# Shaping a minibinder against a DUF3768 protein

The target, a DUF3768 domain-containing protein from Sphingomonadaceae: MSHRLRLYSRKGNTMQNAPDRAAHIERIAALNDTLRANITKPTGLDRIVMTAGIAGGIGDVTTWSGWRKRAELLRTVRDFDAFSPDSPERDFGRFEWQEAVCYFKIDYYDPSLEWGSANPADPAVTARVLTIMWAYEY

The starting minibinder, 86 residues long: MLRLYKDPDTGEYHAEWDSDEAAEGDLPPDTEIFAAGAVRVADDRYRVFIRTDDGDFYEARARLSTDEDGRPMVVVSDVRRVEDPE

Predicted structure:
Amino acid sequence: MSHRLRLYSRKGNTMQNAPDRAAHIERIAALNDTLRANITKPTGLDRIVMTAGIAGGIGDVTTWSGWRKRAELLRTVRDFDAFSPDSPERDFGRFEWQEAVCYFKIDYYDPSLEWGSANPADPAVTARVLTIMWAYEY
Amino acid sequence: MLRLYKDPDTGEYHAEWDSDEAAEGDLPPDTEIFAAGAVRVADDRYRVFIRTDDGDFYEARARLSTDEDGRPMVVVSDVRRVEDPE
């Protein structure tokens, strides 16, 4: 595959950019996979967040019941592989937990968490925040 | 020997497991840990929860200690498989 520029194609520069966009999307998706793979120990700027509703479904993590529920939830998100073609960045998933529908969503922020990331494909300038929520909280 | 370290930013516990030094009452050799947790039940005593990658659950006890580099840790003992978690 060539990355050479085609300056005069019938869409101008767009022919050269299509493979670059696909590669860019896959780089983002791979970084999102890595976050899920490290769900119990996120690295760098990355965070795992649960909504208050999910925390309520887990209950008291100082007990076996609550601790086990949280561990099973995290394992389910780590192992999730049923991505829609509409989520080519693998940044959104729908799954069941405790017999109800949940989502996880990955958002890309700058390191200060105040703005969107300048480049989600670059972990040095991106804080990935994975949020787990009930479907009704979306 | 199974040691848990608390991440100061998140409060999450992370396991360091060395099966070469396993003793009676430790995890089985070659165990891969998915998640570990500790809850303080007294000044220097902890209740420990463990889930392995293959889906087993263990409970244990731990005591507060200090590793070779001066880092606080809890040293796990009395590991027991939980056959019917709640």
């Amino acid at each position: 595959m060539s990355h050479r520029l085609r300056l005069y194609s019938r869409k101008g520069n767009t022919m050269q950019n299509a493979p670059d966009r696909a590669a860019h999307i896959e780089r983002i998706a791979a970084l999102n996979d890595t976050l899920r793979a490290n769900i119990t120990k996120p690295t760098g700027l990355d965070r795992i967040v649960m909504t208050a509703g999910i925390a309520g479904g887990i209950g008291d993590v100082t007990t076996w019941s609550g601790w086990r529920k949280r561990a099973e939830l995290l394992r389910t998100v780590r192992d999730f592989d049923a991505f829609s073609p509409d989520s080519p960045e693998r940044d959104f998933g729908r799954f069941e937990w405790q017999e109800a529908v949940c989502y996880f969503k990955i958002d890309y922020y700058d390191p200060s968490l105040e703005w969107g990331s300048a480049n989600p494909a670059d972990p040095a300038v991106t804080a990935r925040v994975l949020t787990i929520m009930w479907a009704y909280e979306y | 020997m199974l040691r848990l370290y608390k991440d100061p930013d998140t409060g999450e516990y992370h396991a360091e497991w060395d099966s070469d030094e396993a003793a009676e009452g430790d995890l089985p050799p070659d165990t891969e840990i998915f998640a570990a947790g500790a809850v303080r039940v007294a000044d220097d005593r902890y209740r420990v929860f463990i889930r392995t990658d293959d889906g087993d659950f263990y409970e244990a006890r731990a005591r507060l200690s200090t590793d070779e580099d001066g880092r606080p840790m809890v040293v796990v003992s009395d590991v027991r498989r939980v056959e019917d978690p709640e």

The target's site combines a helical surface with neighbouring loops. The helical part offers the aromatic rings of Trp64 and Trp67, nonpolar Ala71 and Leu74, acidic Glu72, and basic Arg68, Arg70, Arg75 and Arg78. The loops contribute Ile39 to Lys41 and Val61 to Thr63. The binder meets this surface with β-strands and loops.

All structures and outcomes here are computed, and none rests on a binding measurement. Each round mutates the incumbent, the best design so far, and is judged against it.

## The strands facing the target's tryptophans

Round 1 changes binder glutamate 12 to glutamine and arginine 51 to proline. The predicted effect is unfavorable for binding. Gln12 loses the salt bridge to target Arg70. Pro51 removes a positive charge near target Arg75 and touches target Trp67 and Ala71, but proline lacks a backbone NH and generally suits strands poorly. Either mutation could be responsible, and the starting design stays.

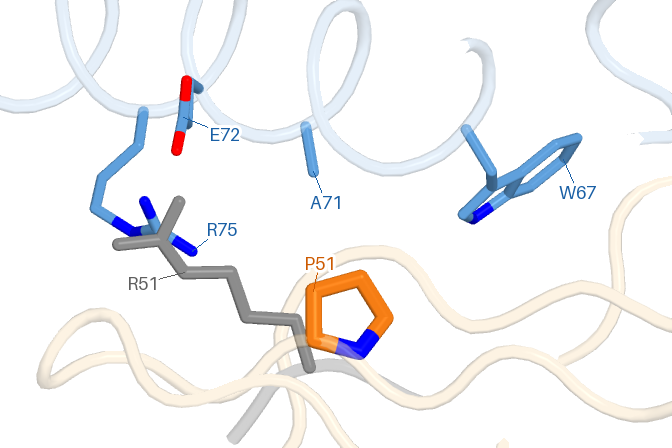
Arginine 51 to proline near target Trp67, Ala71 and Arg75, with the old side chain gray, the new one orange and target residues blue. Here and below, any dashes link polar atoms that lie close in one sampled model; the description keeps to bonds found in a majority of the models.

Round 2 changes binder phenylalanine 49 and arginine 51 both to methionine. The computed result is much tighter binding. Met49 keeps target Trp64 and Trp67 while giving up Thr62 and Thr63. Met51 retains target Trp67 and Arg75 and adds Ala71 and Glu72. New hydrogen bonds involving backbone atoms join binder Arg47, Asp53 and Asp54 to target Thr62, Arg78 and Arg75, respectively. Flexible, neutral chains plausibly improve the fit and relieve repulsion from target Arg75, although neither mutation is tested alone. Both enter the new incumbent.

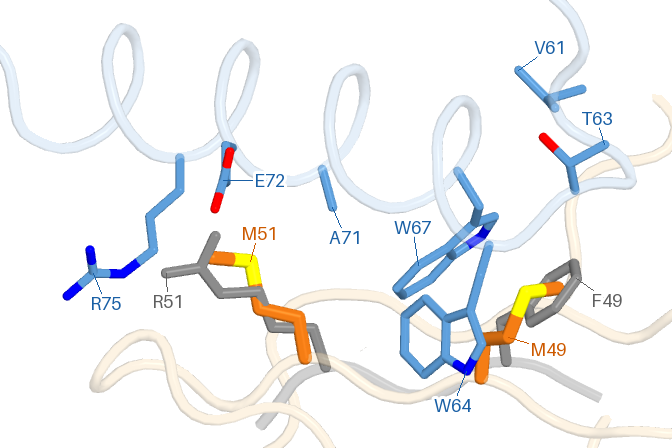
Arginine 51 and phenylalanine 49 to methionine, with target Trp64, Trp67, Ala71, Glu72 and Arg75.

Round 3 changes glycine 37 to methionine, methionine 49 to isoleucine and isoleucine 50 to valine. Given these, the binder will likely bind far worse. Met37 reaches target Thr62 and Trp67, Ile49 still meets both tryptophans, and Val50 remains marginal. However, binder Ala35 leaves target Trp67, and binder Val39 and Arg47 leave target Thr62. The new shapes may displace their neighbours. The incumbent stays.

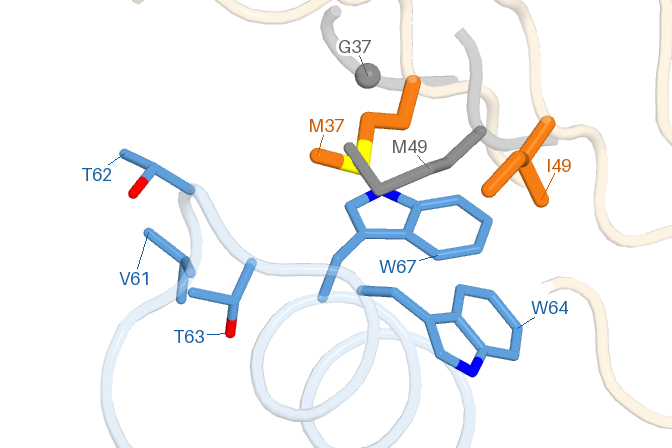
Methionine 49 to isoleucine and glycine 37 to methionine, with target Thr62, Trp64 and Trp67.

Round 4 changes alanine 36 to isoleucine and phenylalanine 57 to arginine. This form of the binder is predicted to grip much less tightly. Position 36 still only grazes target Trp67. Arg57 gains a salt bridge to target Glu72, but loses the old ring's contact with target Trp67 and brings positive charge beside target Arg68. Binder His14 also leaves target Lys41. The new ion pair apparently cannot compensate, and neither mutation is kept.

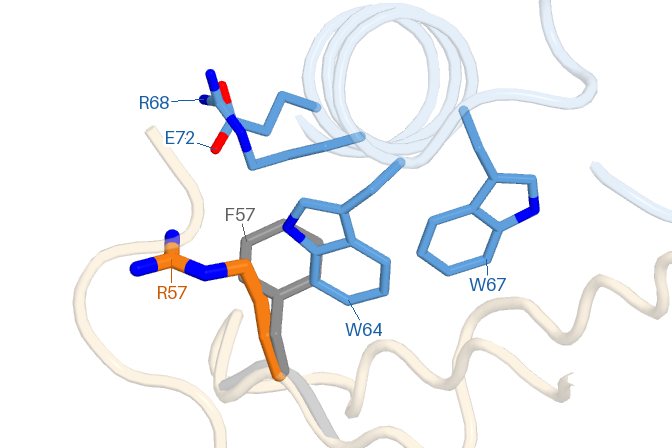
Phenylalanine 57 to arginine, with target Trp64, Trp67, Arg68 and Glu72.

## The flanks of the site

Round 5 changes binder glutamate 12 to aspartate, phenylalanine 34 to tyrosine and threonine 52 to isoleucine. The modelled effect is strongly unfavorable. Asp12 preserves the bridge to target Arg70, while Ile52 has no lasting contact. Tyr34 hydrogen-bonds to the backbone of target Leu74 and Arg75 but surrenders packing against Ile39, Thr40 and Leu74. Binder Asp53 and Asp54 also lose backbone hydrogen bonds. The hydroxyl may draw the ring out of its nonpolar seat. The incumbent stays.

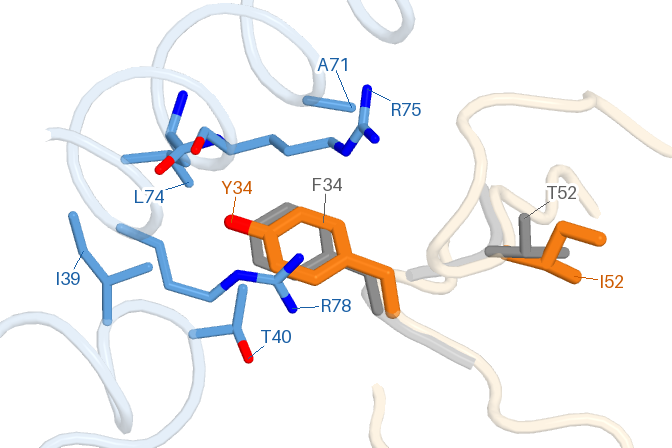
Phenylalanine 34 to tyrosine and threonine 52 to isoleucine, with target Ile39, Thr40, Leu74, Arg75 and Arg78.

Round 6 changes binder tyrosine 58 to glutamate and proline 85 to aspartate. Computed binding is far weaker. In the incumbent, Pro85 rests against target Trp64 and Arg68, and Tyr58 brushes that same tryptophan. The variant cannot be placed reliably on the target, so its contacts offer no explanation. It is dropped.

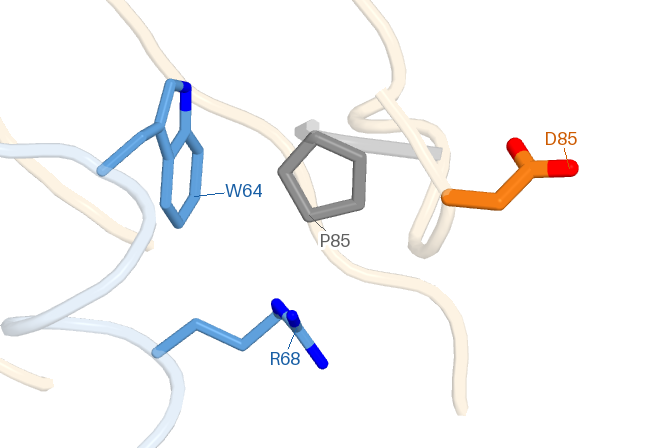
Proline 85 to aspartate, overlaid on the incumbent's pose beside target Trp64 and Arg68.

Round 7 changes methionine 49 to glutamine and glutamate 86 to serine. With these, the binder is expected to bind worse. Gln49 still meets target Trp64 and Trp67, but binder Phe57 loses target Trp64, and Ser86 gives up a faint contact with target Arg68. A polar amide may suit the aromatic surface less well than methionine does. Neither mutation is kept.

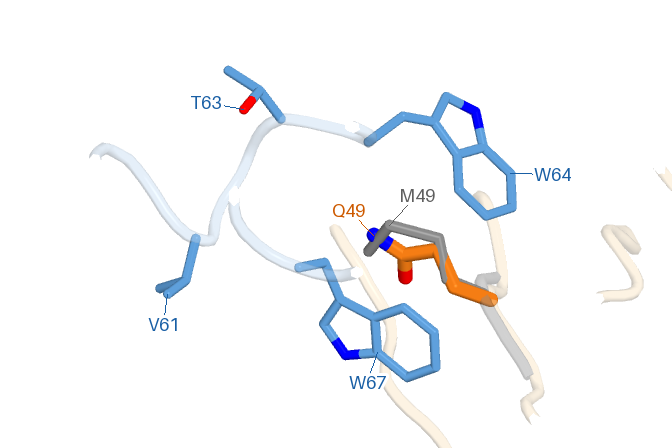
Methionine 49 to glutamine, with target Val61, Thr63, Trp64 and Trp67.

Round 8 changes alanine 36 to methionine and proline 85 to leucine. This binder's predicted grip is much looser. Met36 adds bulk while still only skimming target Trp67. Leu85 holds target Trp64 but loses Arg68, suggesting that proline's rigid ring helps position the binder's tail. The incumbent stays.

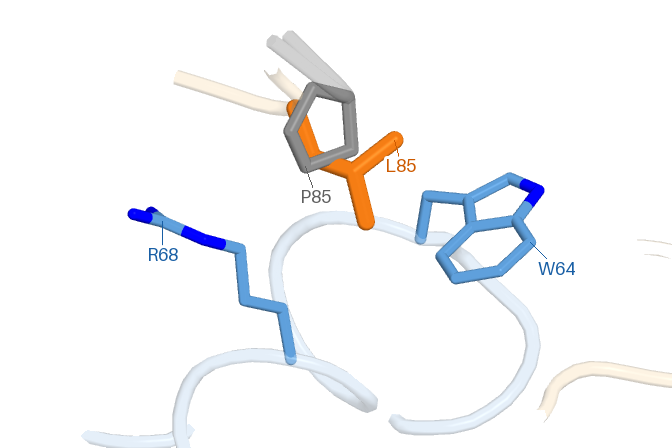
Proline 85 to leucine, with target Trp64 and Arg68.

## Target Trp67 and its surroundings

Round 9 changes binder proline 28 to aspartate, glycine 37 to asparagine and phenylalanine 57 to tyrosine. The predicted effect is favorable for binding. Tyr57 preserves ring contacts with target Trp64, Trp67 and Arg68 while hydrogen-bonding to Arg68 and Glu72. Asn37 lies against target Trp67 and hydrogen-bonds to the target's Val61 backbone. Position 28 has no persistent contact before or after. Elsewhere, binder Asp84 gains a salt bridge to target Arg68, while binder Ala35 eases off target Trp67. Adding polar bonds while retaining aromatic packing may explain the gain, though credit cannot be divided. All three mutations join the incumbent.

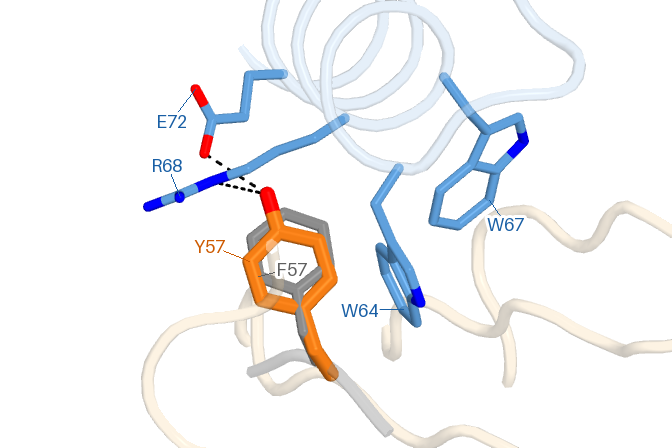
Phenylalanine 57 to tyrosine, with target Trp64, Trp67, Arg68 and Glu72.

Round 10 changes binder methionine 49 to threonine and glutamate 86 to leucine. The calculation gives much weaker binding. Thr49 still touches both target tryptophans, and Leu86 loses a glancing contact with target Trp64. Binder Phe34 and Asn37 lose hydrogen bonds to target Thr40 and Val61, and binder Val39 leaves target Thr62. A short, branched residue at 49 may shift how the sheet sits. The incumbent stays.

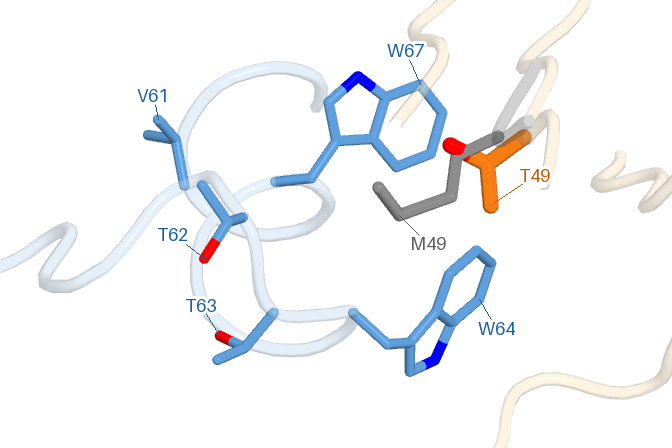
Methionine 49 to threonine, with target Val61, Thr62, Trp64 and Trp67.

Round 11 changes histidine 14 to isoleucine, alanine 35 to methionine and methionine 49 back to phenylalanine. The binder is then expected to bind worse. Met35 reaches target Thr40, Ala71 and Leu74, and Phe49 adds target Thr63, but Ile14 scarcely reaches target Lys41. Binder Phe34, Arg47 and Asp84 lose their polar links to target Thr40, Thr62 and Arg68. The extra packing seems not to repay these losses, and the variant is dropped.

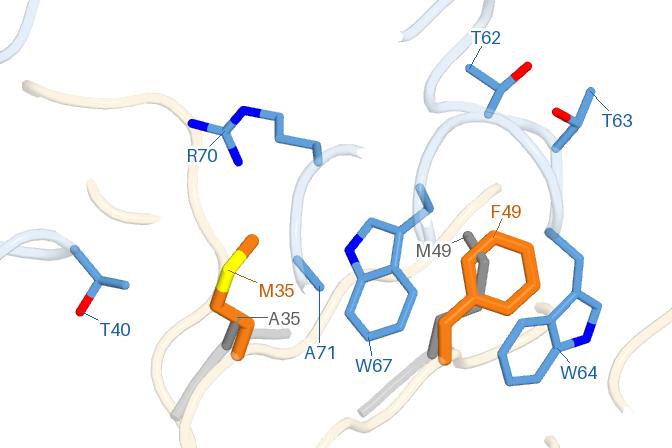
Methionine 49 to phenylalanine and alanine 35 to methionine, with target Thr40, Thr63, Trp64, Trp67 and Ala71.

## Around target Arg75 and Arg78

Round 12 changes arginine 47 to glycine, glycine 55 to aspartate and glutamate 86 to leucine. This form of the binder is modelled as gripping less tightly. Asp55 gains a salt bridge to target Arg75, and Leu86 leans on target Arg68. However, Gly47 loses the bond to target Thr62, binder Met51 leaves target Glu72, and binder Asp53 and Asp54 lose backbone bonds to target Arg78 and Arg75. Replacing Gly55 may reshape the adjoining loop. The incumbent stays.

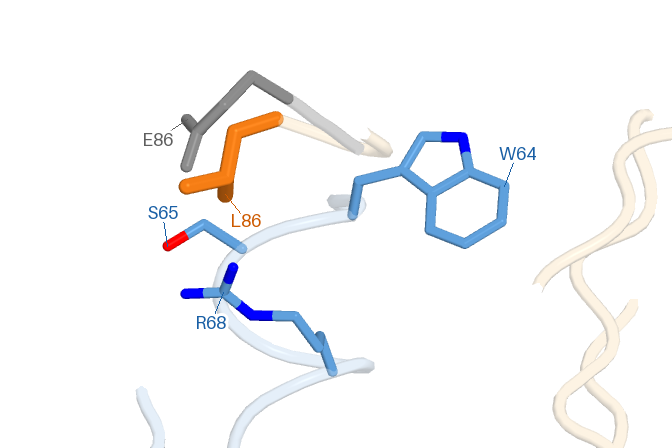
Glutamate 86 to leucine, with target Trp64, Ser65 and Arg68.

Round 13 changes binder phenylalanine 34 to glutamine, valine 82 to lysine and glutamate 86 to arginine. The predicted effect is strongly unfavorable. Gln34 keeps the backbone bond to target Thr40 but packs only against target Arg75, leaving most of the ring's footprint. Lys82 still meets target Trp64, Arg86 finds no stable partner, and binder Met51 loses target Glu72. Lost nonpolar packing is a plausible cause, perhaps compounded by added positive charge. None of these is kept.

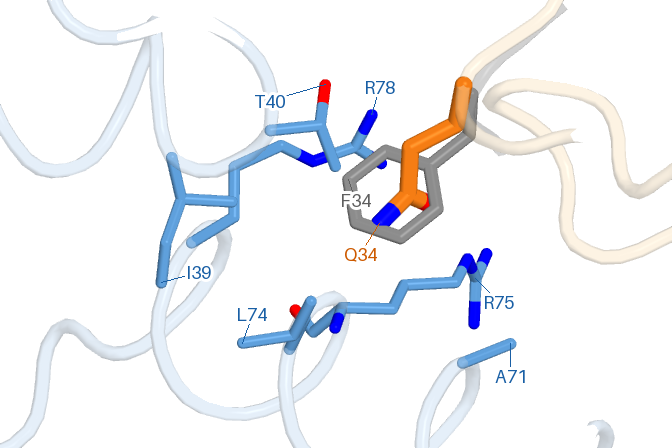
Phenylalanine 34 to glutamine, with target Ile39, Thr40, Leu74, Arg75 and Arg78.

Round 14 changes binder glutamate 12 to aspartate, phenylalanine 34 to tryptophan and tyrosine 58 to arginine. Binding is computed to be far weaker. Asp12 retains target Arg70, Arg58 stays peripheral, and binder Thr10, Asp12 and His14 gain contacts around target Thr40 and Pro42. Trp34 covers the same residues as phenylalanine but loses the backbone bond to target Thr40. Binder Met51, Asp53 and Asp54 lose contacts with target Arg75 or Arg78, perhaps because the larger ring pushes them away. The incumbent stays.

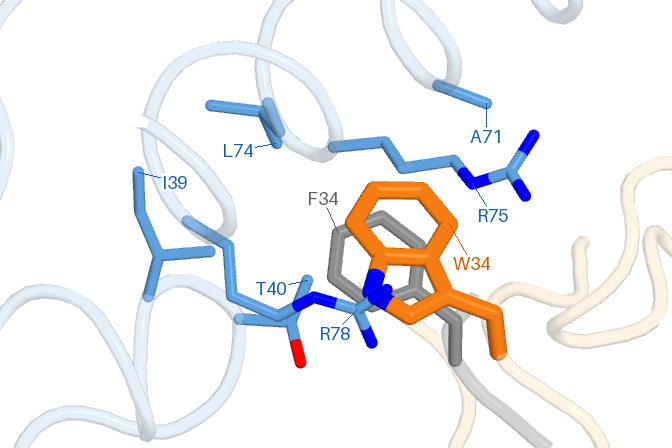
Phenylalanine 34 to tryptophan, with target Ile39, Thr40, Leu74, Arg75 and Arg78.

## The binder's sheet and adjoining loops

Round 15 changes isoleucine 50 to leucine, threonine 52 to tryptophan and tyrosine 57 to aspartate. With these, the binder is predicted to bind far worse. Ile50 and Thr52 only brush the target in the incumbent, whereas Tyr57 supplies both packing and hydrogen bonds. Removing that ring could be costly, but the variant's placement is too uncertain to tell. It is dropped.

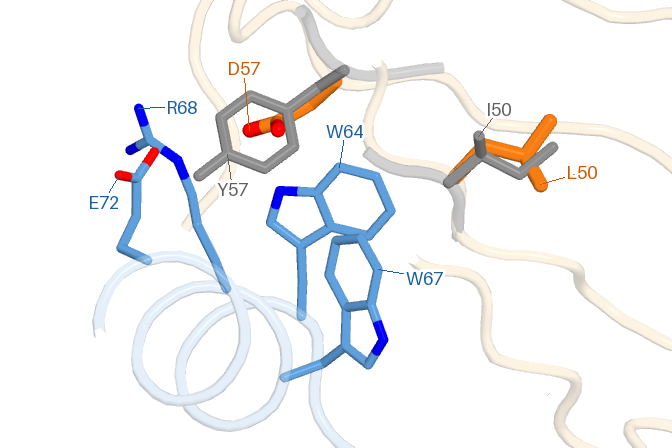
Tyrosine 57 to aspartate and isoleucine 50 to leucine, overlaid on the incumbent's pose with target Trp64, Trp67, Arg68 and Glu72.

Round 16 changes alanine 36 to leucine, valine 39 to serine and aspartate 54 to serine. This binder is expected to hold on much less tightly. Ser54 preserves the backbone bond to target Arg75, and Leu36 remains marginal. Ser39 loses target Thr62, while binder Phe34, Asn37 and Arg47 lose hydrogen bonds to target Thr40, Val61 and Thr62. The damage appears to lie along the target's loops. The incumbent stays.

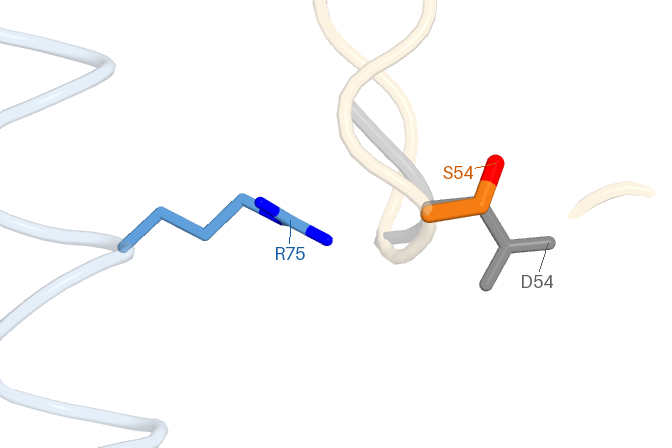
Aspartate 54 to serine, with target Arg75.

Round 17 changes binder valine 39 to serine, arginine 47 to glycine and methionine 51 to leucine. The modelled effect is strongly unfavorable. Ser39 and Gly47 both release target Thr62. Leu51 keeps target Trp67 and Ala71 but misses Glu72 and Arg75, consistent with its shorter reach. Binder Asn37 and Asp53 also lose hydrogen bonds to target Val61 and Arg78. Nothing is carried forward.

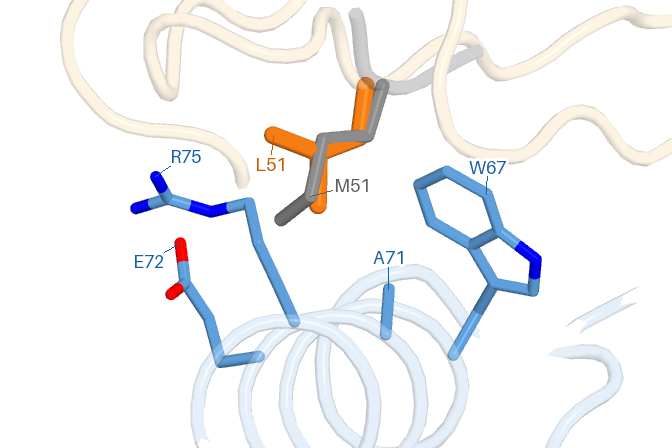
Methionine 51 to leucine, with target Trp67, Ala71, Glu72 and Arg75.

Round 18 changes binder alanine 36 to aspartate and aspartate 84 to asparagine. The computed result is much weaker binding. Neutral Asn84 loses the salt bridge to target Arg68. Asp36 merely grazes target Trp67, as alanine does, so contacts do not explain any cost there. The incumbent stays.

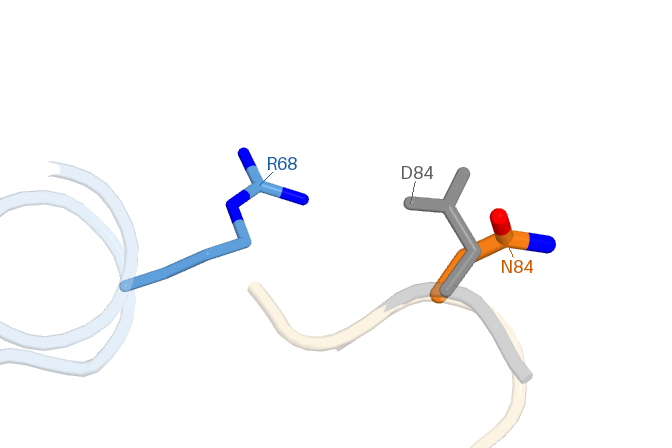
Aspartate 84 to asparagine, with target Arg68.

## The whole interface

The best design comes from round 9 and is predicted to bind far better than the start. It carries Met49 and Met51 from round 2, together with Asp28, Asn37 and Tyr57.

Its sequence: MLRLYKDPDTGEYHAEWDSDEAAEGDLDPDTEIFAANAVRVADDRYRVMIMTDDGDYYEARARLSTDEDGRPMVVVSDVRRVEDPE

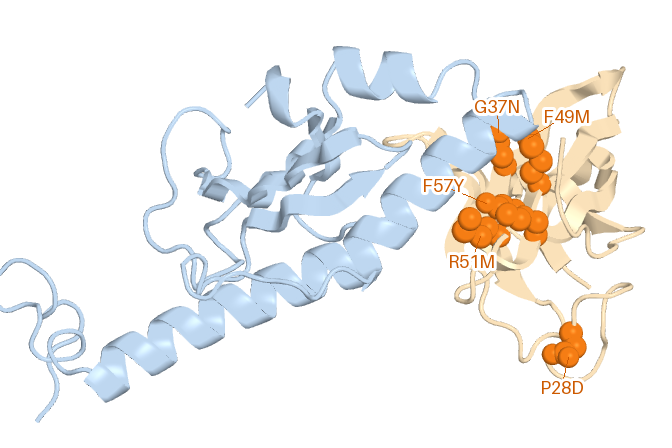
The final complex, with the target pale blue, the binder pale orange and side chains that differ from the start as orange spheres.

The predictions favor an uncharged binder surface across the target's tryptophans and the adjacent helical face: flexible methionines at 49 and 51, phenylalanine at 34, and tyrosine at 57 for both packing and hydrogen bonding. Binder Val39, Val82 and Pro85 extend that surface. Around it, they favor acids at binder positions 12, 53 and 84 opposite target Arg70, Arg78 and Arg68, with binder Asn37 and Arg47 bonding to the backbone of target Val61 and Thr62.

They disfavor binders with a larger or more polar residue at 34, a replacement for either methionine, a charge at 57, or the loss of Val39, Arg47 or Pro85. Every variant replacing binder Ala36 also fares far worse, despite its slight contact. Because mutations always arrive in groups, each of these preferences remains an inference.